The target is ATP synthase mitochondrial F1 complex assembly factor 2, from Sar.

Target sequence: MLAFRFAPFRPSLRGLVTATTPKKIKRFYEDVTVHQSGDFWHVLLDGKVVKTPRGTVLELPGKGVAKQVAMEWTAQETHLQPLEMPFTTIGCTALDITREDPAACVERLLPFLEMDTVCFQGDGEVLAERQQQEWGPLREWFQTQYGVRLSLASGLAAPQHPEETLPKVAEKLHDKDPWELCALEIATQTAKSLVVASALLDRHNTAEEILRLAQLEEDFQIERWGMVEGEHDITETEMLKWFAACREFGRAQRHAE

Starting minibinder sequence: GKFERKLKDVLEGIKFDLTIMHRDMVLELKLSKGKISKEEIVERYRRMAMAHLEEMAEVLRSD

The two are predicted to dock like this:
């Protein structure tokens, strides 16, 4: 019973800023290089710095992500394909949207924690036991990292977290820089969970483990009622692409540079 | 019987999907701060209901 995997409730990556306008743009450059300028890294196309759609220099916070952006621009063929450029998209969104109003980004994250996927218990012993086995340690980790408590809900009820939980998490989210906060939002939208996305960026789990944690209920659904079509592989491929890109914008990866 | 267990199994699957859809709709309403129209919400529930009816009919007709 897989009819609802196409429902409008799939993760929607909204608010992204792509490198180009809707108009198709031919590849106009030959050489792609990376250059460090102060504390930031730039990508150059024939010696000219890449800018965001709003005209801001695309500043990147580490050599690793800058190399990934450069690889995206190098891989373009006859026309630029922004949907194949997740690292560039995260960078542009971080500067044009997240940095311009980080408080709005934090506000958009809080409903995901309020309704966090990992805070729901399923009906039936098999699903509930799997959720506790896989999501239980993740909730404990998050509670320790943020110094908060999370509550569980079942059925149609929403979790009733302690009053201080959301404000305290919001306070800590304000300490993140725009690239990490932007990547956290994209990963959160993709996973439908701030808890899962936090584990991804803090490298508590690999991107593949994160995919399975985010898809736990869908995996159970497939095991219990079967899969109708193979479209899940395409969707999971897209999720993994975004998880892998977001993970590289975490602060732990930048220290490894 | 076999049919009765098959019907129960289909209904459990529908309940699972409706529970997930409800959680997702509540989240989307919070994220949109009311910008998503009630007409759009109704249409999403209608599409889900129609898909479930097709799946249930297909499963129940099979042996």
């Amino acid at each position: 019973m897989l009819a609802f995997r196409f429902a409008p409730f799939r993760p929607s990556l909204r608010g992204l800023v792509t490198a180009t306008t809707p108009k198709k743009i031919k590849r106009f450059y030959e050489d792609v290089t990376v250059h460090q300028s102060g504390d930031f890294w730039h990508v150059l196309l024939d010696g000219k710095v890449v800018k965001t759609p709003r005209g801001t220099v695309l500043e990147l916070p580490g050599k690793g992500v800058a190399k990934q952006v450069a690889m995206e621009w190098t891989a373009q063929e006859t026309h630029l394909q922004p949907l194949e450029m997740p690292f560039t998209t995260i960078g542009c969104t971080a500067l044009d949207i997240t940095r311009e109003d980080p408080a709005a980004c934090v506000e958009r994250l809080l409903p995901f924690l309020e309704m966090d996927t990992v805070c729901f218990q399923g009906d039936g012993e098999v699903l509930a036991e799997r959720q506790q086995q896989e999501w239980g340690p993740l909730r404990e980790w998050f509670q320790t990292q943020y110094g908060v408590r999370l509550s569980l809900a079942s059925g149609l009820a929403a979790p009733q977290h302690p009053e201080e939980t959301l404000p305290k998490v919001a306070e800590k989210l304000h300490d993140k820089d725009p690239w990490e906060l932007c990547a956290l939002e994209i990963a959160t939208q993709t996973a439908k969970s701030l808890v899962v996305a936090s584990a991804l960026l803090d490298r508590h789990n690999t991107a593949e483990e994160i995919l399975r944690l985010a898809q736990l209920e869908e995996d159970f659904q497939i095991e219990r009622w079967g899969m109708v079509e193979g479209e899940h592989d395409i969707t999971e491929t897209e999720m993994l692409k975004w998880f892998a890109a977001c993970r590289e914008f975490g602060r732990a990866q930048r220290h490894a540079e | 019987g076999k049919f009765e267990r098959k019907l129960k199994d289909v209904l459990e699957g529908i309940k699972f999907d409706l529970t997930i859809m409800h959680r997702d709709m509540v989240l989307e309403l919070k994220l949109s701060k009311g910008k998503i129209s009630k007409e759009e919400i109704v249409e999403r529930y209608r599409r889900m209901a129609m898909a479930h009816l097709e799946e249930m009919a297909e499963v129940l007709r099979s042996d």

All structures and binding changes here are computed predictions, not measurements.

## Round 1

Binder Gly13 grazes target Trp225, and binder His22 rests against target Leu156. Does Gly13Phe + His22Asn reduce predicted binding?

Result: No, it increases it, and this variant becomes the template, the design that further swaps build on. Phe13 lies against target Gln221, Trp225 and Met227, while Asn22 keeps the Leu156 contact. The binder shifts, and its Asp17 loses a hydrogen bond to Gln221. Replacing glycine may add packing and steady the helix, though neither swap is tested alone.

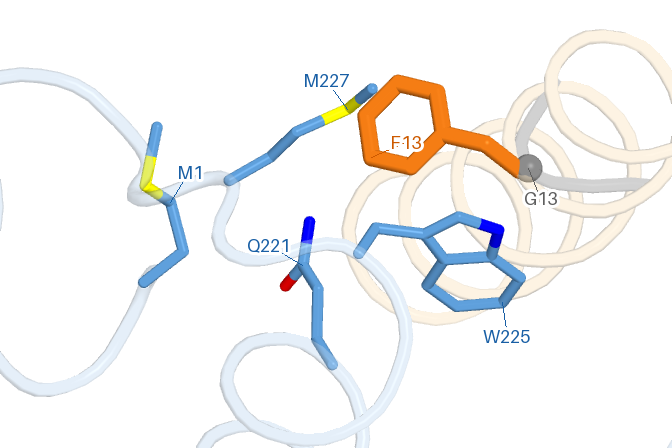
Gly13Phe near target Gln221, Trp225 and Met227, with the old side chain gray, the new one orange and target residues blue. Only one of the repeated predictions is pictured each time, with dashes for its possible hydrogen bonds; the description keeps to bonds found in a majority of the models.

## Round 2

Binder Phe13 touches target Gln221, Trp225 and Met227; Ile36, in the binder's loop, makes no lasting contact. Up, down or flat: predicted binding after Phe13Asn + Ile36Val?

Result: Flat, so the template stays. Asn13 touches only Trp225, but binder Asp17 regains its hydrogen bond to Gln221, perhaps offsetting the lost packing.

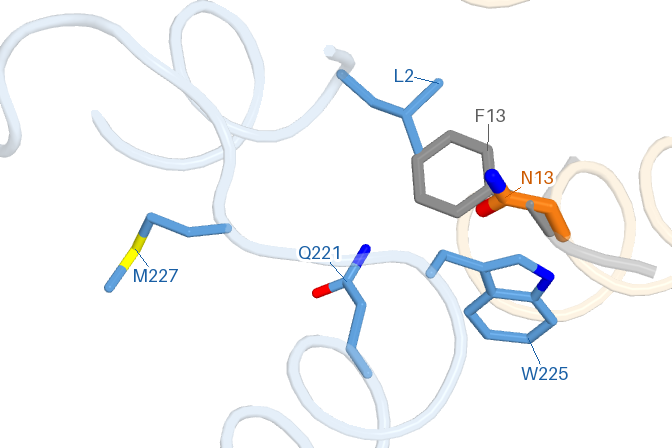
Phe13Asn beside target Gln221, Trp225 and Met227.

## Round 3

Binder Lys15 and Asp24 form salt bridges with target Asp123 and Lys192, respectively, and binder Ile20 brushes target Glu217. Which tag fits the prediction for Lys15Phe + Ile20Val + Asp24Ser: better, worse or tie?

Result: Tie, and the template is unchanged. Both bridges vanish, Val20 still brushes Glu217, and binder Leu27 reaches target Met115. These charge pairs appear dispensable.

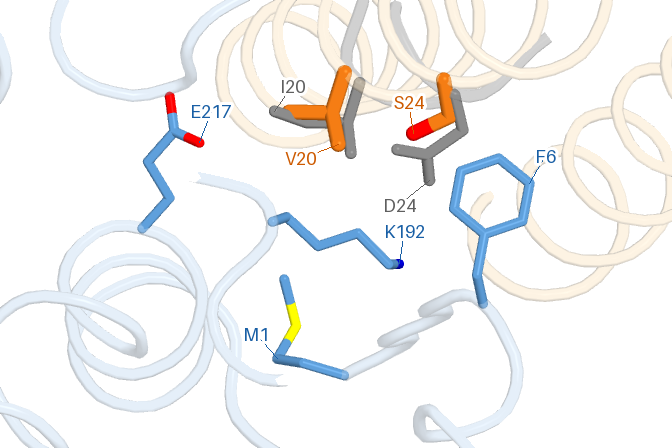
Asp24Ser and Ile20Val with target Lys192 and Glu217.

## Round 4

Binder Glu12 and Glu28 pair with target Arg224 and Arg14, while binder Phe13 covers target Gln221, Trp225 and Met227. True or false: Glu12Val + Phe13Met + Glu28Asn is predicted to bind less tightly than the template?

Result: True, and it is set aside. Val12 and Met13 touch only Trp225, both salt bridges disappear, and binder Asp9 loses its backbone hydrogen bond to Trp225. Lost charge pairing and thinner packing may both contribute.

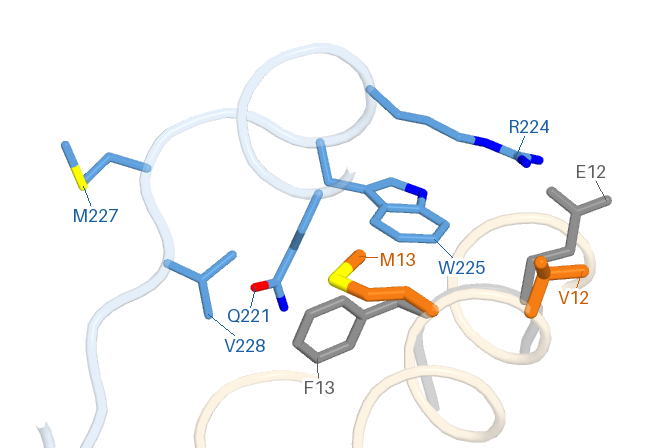
Phe13Met and Glu12Val near target Gln221, Arg224, Trp225 and Met227.

## Round 5

Binder Phe16 nestles among target Leu127, Glu217, Phe220, Gln221 and Trp225. Binder Glu12 and Asp24 pair with target Arg224 and Lys192. Imagine the template with Glu12Met + Phe16Leu + Asp24Glu: how would its affinity compare?

Result: Lower predicted affinity, so the template stands. Leu16 misses Phe220 and Trp225, Met12 trades its salt bridge for contact with Trp225, and Glu24 scarcely reaches Lys192. Leucine may be too small for this aromatic patch, although the broken bridges could also matter.

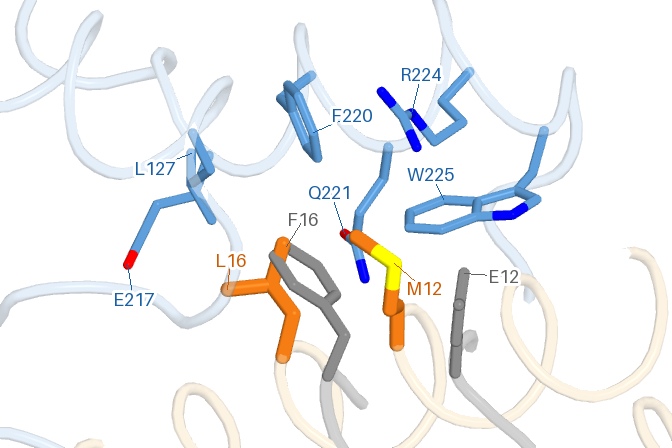
Phe16Leu and Glu12Met among target Leu127, Phe220, Arg224 and Trp225.

## Round 6

In the binder's first helix, Phe13 meets target Gln221, Trp225 and Met227, and binder Glu28 pairs with target Arg14. Would Phe13Pro + Glu28Phe be a gain or a loss for predicted binding?

Result: A large loss, and the swaps are dropped. Pro13 touches only Trp225, Phe28 finds no steady partner, and binder Asp9 loses its bonds to target Arg224 and Trp225. Proline lacks a backbone amide hydrogen and probably distorts the helix.

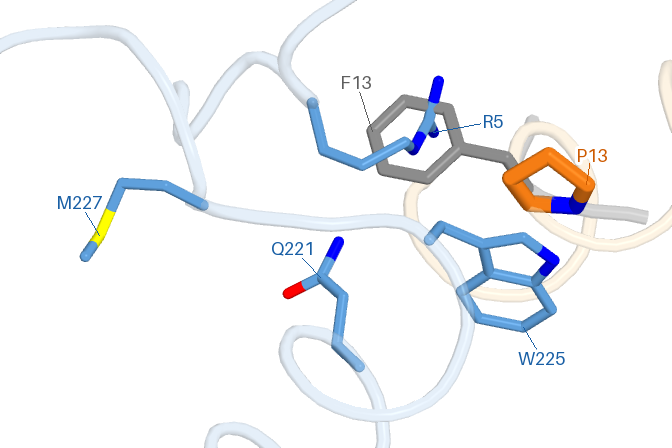
Phe13Pro beside target Gln221, Trp225 and Met227.

## Round 7

Binder Arg23 leans on target Phe120 and pairs with Glu217. Binder Lys30 lies along target Pro111, Glu114 and Met115, forming a salt bridge with the glutamate. Does Arg23Lys + Lys30Arg reduce predicted binding?

Result: Yes, it reduces it, and the template stays. Both bridges survive and Lys23 adds a hydrogen bond to target Thr117, while Arg30 leaves Pro111. The contacts do not clearly explain the decline, but side-chain shape may matter beyond charge.

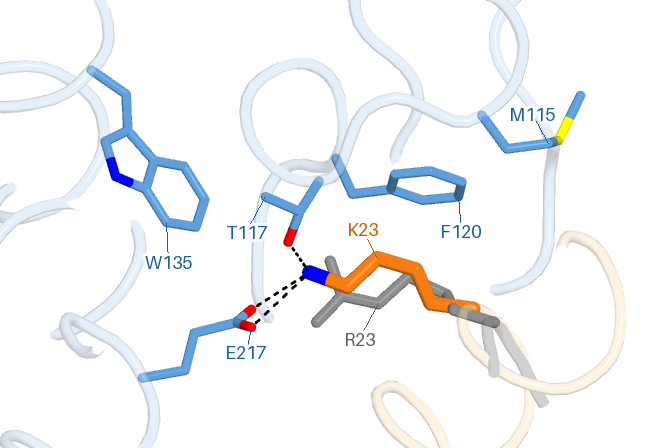
Arg23Lys with target Thr117, Phe120 and Glu217.

## Round 8

Binder Asn22 touches target Leu156, binder Lys30 spans target Pro111, Glu114 and Met115, and binder Ile36 has no steady partner. Up, down or flat: predicted binding after Asn22His + Lys30Leu + Ile36Ala?

Result: Flat, so nothing carries forward. His22 keeps Leu156, and Leu30 rests on Pro111 and Glu114 without a salt bridge. New contacts elsewhere, including binder Arg23 with Met115, may compensate.

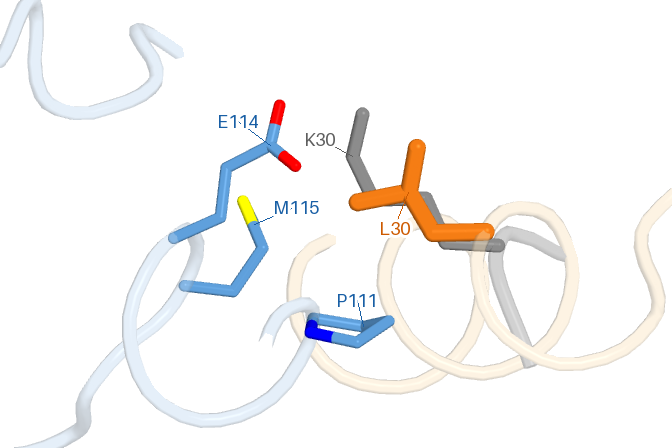
Lys30Leu against target Pro111, Glu114 and Met115.

## Round 9

Binder Asp9 has a salt bridge to target Arg224 and a backbone hydrogen bond to Trp225. Binder Leu31 sits on target Pro111 and Phe112. Is Asp9Trp + Leu31Ile predicted to be better, worse or a tie?

Result: A tie, leaving the template in place. Ile31 keeps the same partners, and Trp9 lies against Trp225, possibly making up for the lost polar bonds.

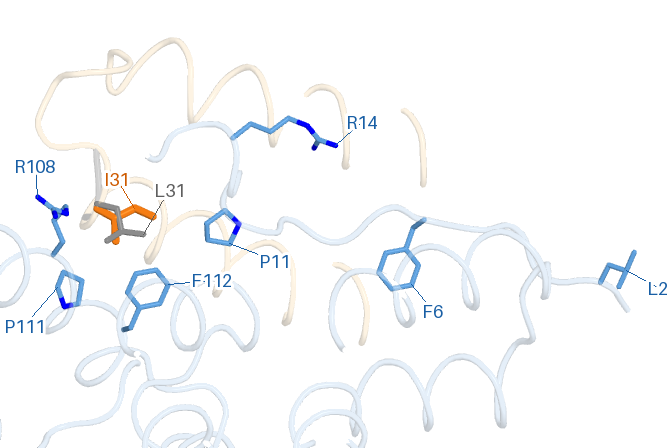
Leu31Ile near target Arg108, Pro111 and Phe112.

## Round 10

Binder Leu31 contacts target Pro111 and Phe112, whereas Lys35 in the binder's loop and Met48 in its second helix have no lasting target contact. True or false: Leu31Asn + Lys35Gly + Met48Ile weakens predicted binding?

Result: True, and the template is kept. Asn31 holds Pro111 but loses Phe112, and the other new residues remain unengaged. A polar amide probably suits this nonpolar patch poorly, though the other swaps could affect the fold.

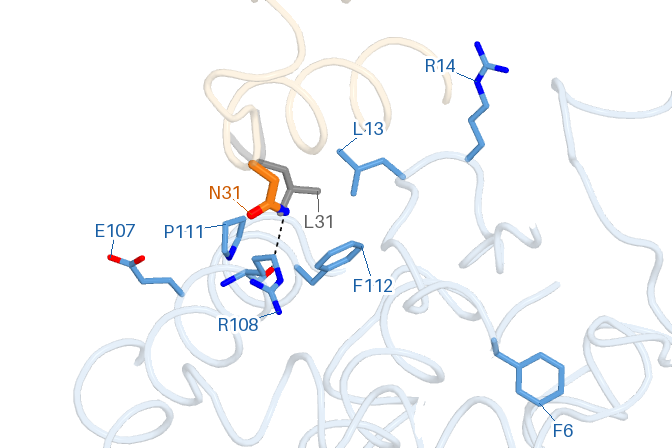
Leu31Asn beside target Pro111 and Phe112.

## Round 11

Binder Phe16 occupies the patch around target Phe220 and Trp225, binder Lys30 pairs with target Glu114, and binder Ile36 lacks a steady contact. Picture the template with Phe16Glu + Lys30Pro + Ile36Val: how would its affinity compare?

Result: Far lower predicted affinity, and the variant is discarded. It cannot be placed reliably on the target, so its contacts are unknown. A charge in an aromatic patch and a proline within a helix are both plausible causes.

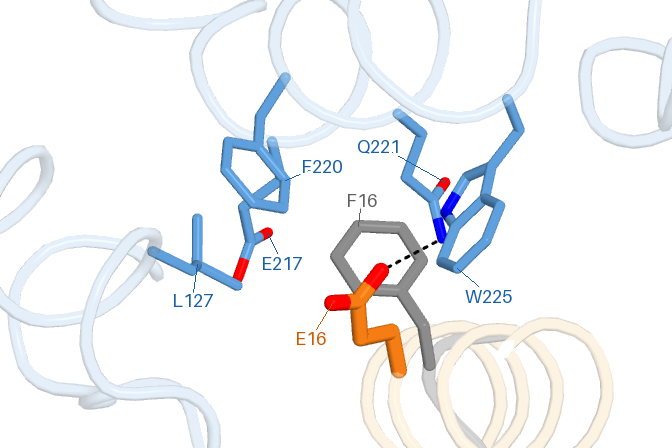
Phe16Glu with target Leu127, Glu217, Phe220, Gln221 and Trp225.

## Round 12

In the template, binder Asp17 in the first helix, Ile36 in the loop and His52 in the second helix all lack steady target contacts. Would Asp17Arg + Ile36Ala + His52Phe be a gain or a loss for predicted binding?

Result: A gain, and this becomes the template. Arg17 hydrogen-bonds to target Gln221 and forms a salt bridge with target Glu229, while binder Leu27 settles onto target Met115. Ala36 and Phe52 stay unengaged. Arginine's reach and positive charge offer the likeliest explanation, but that swap is not isolated.

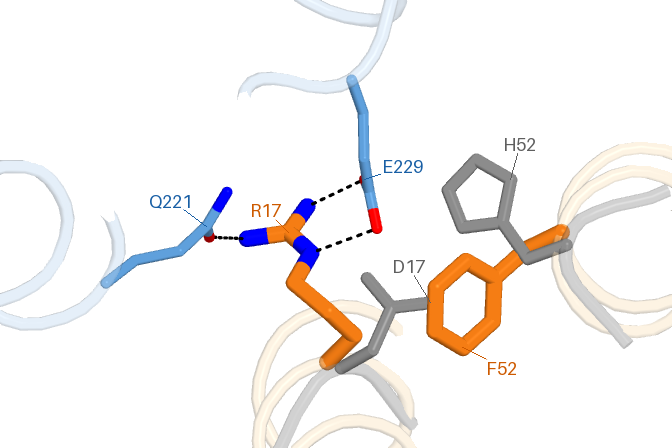
Asp17Arg and His52Phe, shown with target Gln221 and Glu229.

## Round 13

Binder Glu12 pairs with target Arg224 and touches Trp225, binder Phe13 covers target Gln221, Trp225 and Met227, and binder Arg44 skims target Gly15. Does Glu12Asn + Phe13Glu + Arg44Gln reduce predicted binding?

Result: Yes, so the template stands. Asn12 hardly reaches Arg224, Glu13 keeps only Gln221, now with a hydrogen bond, and Gln44 has no partner. Binder Asp9 loses its polar bonds, and binder Phe16 slips off Trp225. A loosened hold around Arg224 and Trp225 is the probable cost.

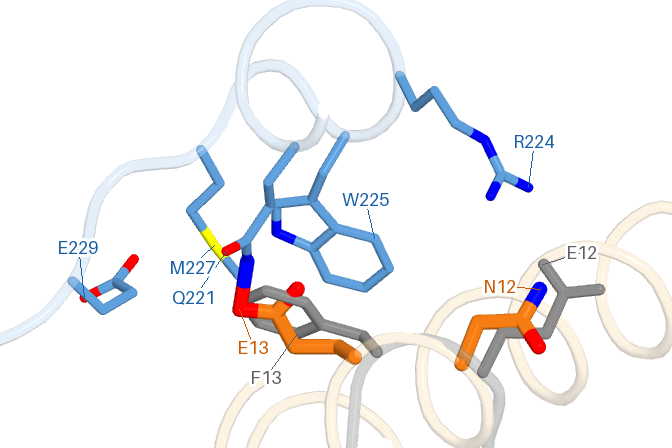
Phe13Glu and Glu12Asn near target Gln221, Arg224 and Trp225.

## Round 14

Binder Val26 and Met56 touch target Met115 and Met227, respectively; binder Glu55 has no steady partner. Up, down or flat: predicted binding after Val26Ile + Glu55Lys + Met56Gln?

Result: Flat, with no change of template. Ile26 keeps Met115, while neither Lys55 nor Gln56 engages the target. The second helix's contact with Met227 seems to add little.

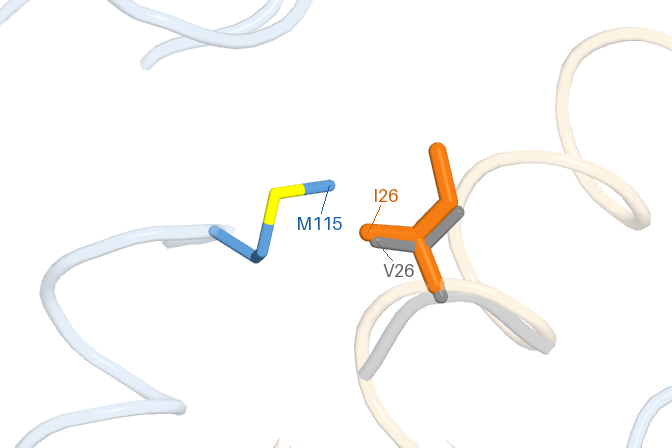
Val26Ile against target Met115.

## Round 15

Binder Glu28 now only grazes target Leu16, as binder Arg44 does target Gly15. Which tag fits the prediction for Glu28Gln + Arg44His: better, worse or tie?

Result: Tie, and the template stays. Gln28 brushes target Arg14, and His44 makes no lasting contact. Binder Arg17 loses its salt bridge to target Glu229, suggesting that this bridge alone does not explain the gain in round 12.

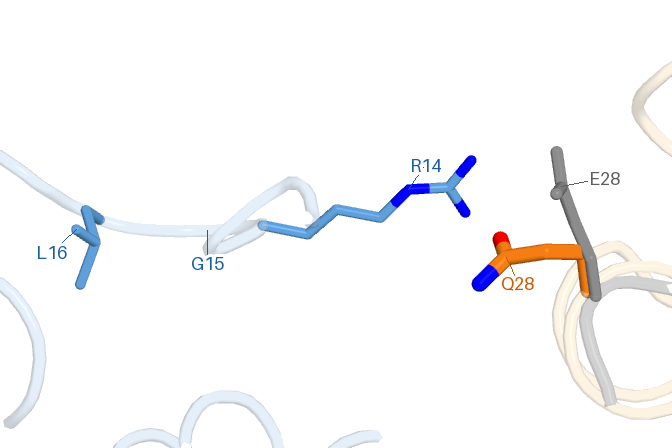
Glu28Gln near target Arg14, Gly15 and Leu16.

## Round 16

Binder Phe16 sits among target Leu127, Glu217, Phe220, Gln221 and Trp225, and binder Asp24 pairs with target Lys192. True or false: Phe16Glu + Asp24Glu is predicted to bind less tightly than the template?

Result: True, and it is not kept. Glu24 preserves the bridge, but Glu16 only skims the patch the ring filled. Lost packing, and perhaps repulsion from Glu217, probably explain the decline.

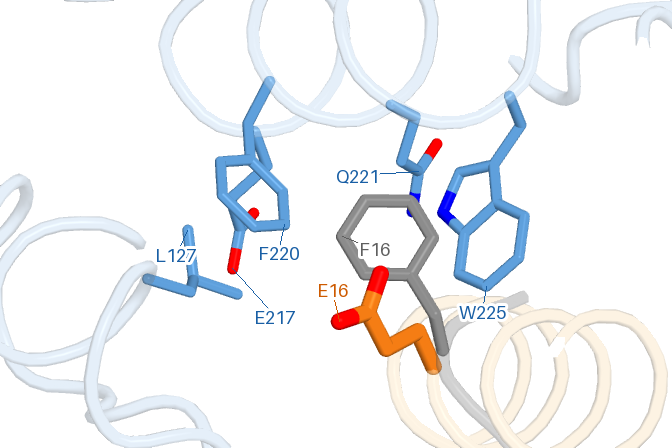
Phe16Glu amid target Leu127, Glu217, Phe220 and Trp225.

## Round 17

Binder Asp9 bonds to target Arg224 and Trp225, binder Val26 touches target Met115, and binder Met48 is unengaged. Imagine the template with Asp9Trp + Val26Leu + Met48Gln: how would its affinity compare?

Result: Comparable predicted affinity, so the template remains. Leu26 keeps Met115, and Gln48 finds no partner. Trp9 retains the backbone hydrogen bond and lies against target Trp225 and Met227, which may balance the missing salt bridge.

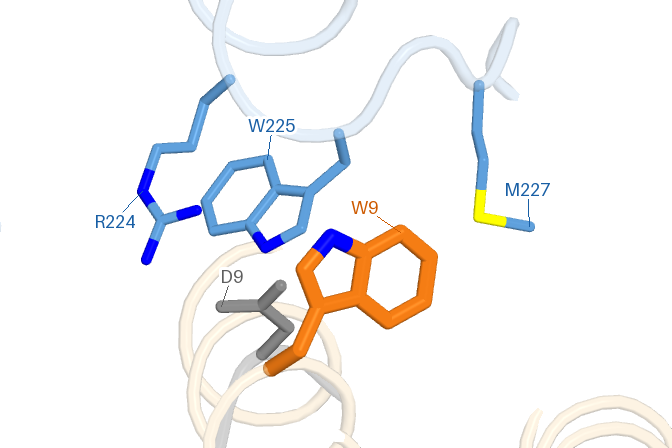
Asp9Trp with target Arg224, Trp225 and Met227.

## What the target wants

The best design is the template from round 12, which carries Gly13Phe + Asp17Arg + His22Asn + Ile36Ala + His52Phe. It is predicted to bind better than the start, with a confidently modelled interface.

Final sequence: GKFERKLKDVLEFIKFRLTIMNRDMVLELKLSKGKASKEEIVERYRRMAMAFLEEMAEVLRSD

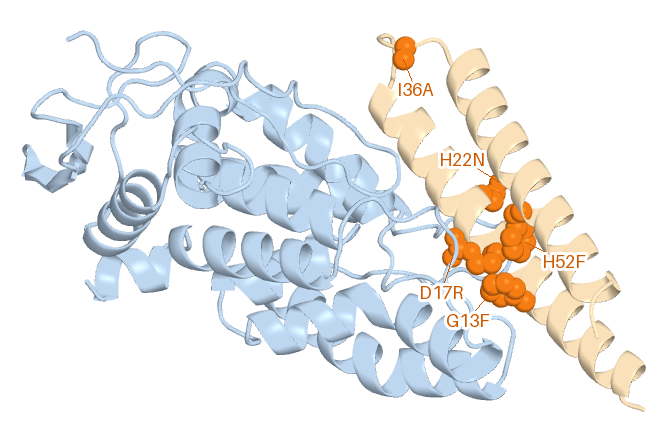
The final complex, with the target pale blue, the binder pale orange and side chains that differ from the start as orange spheres.

The predictions favor a binder whose first helix grips the target around Gln221, Arg224 and Trp225. On the binder, that means an aromatic ring at 16, glutamate at 12, phenylalanine at 13 (though asparagine ties) and a long, positive side chain at 17. Farther along, they favor keeping binder Arg23 facing target Phe120 and Glu217, with branched nonpolar residues at 26 and 31 against target Met115, Pro111 and Phe112. Lysine or leucine serves at binder position 30, and positions 9, 15, 22 and 24 also tolerate change.

Because the swaps come in groups, these preferences are inferences. The predictions argue against proline in the binding helix, acidic residues at 13 or 16, a smaller side chain at 16, a polar one at 31, removing the charge at 12, and exchanging the arginine and lysine at 23 and 30.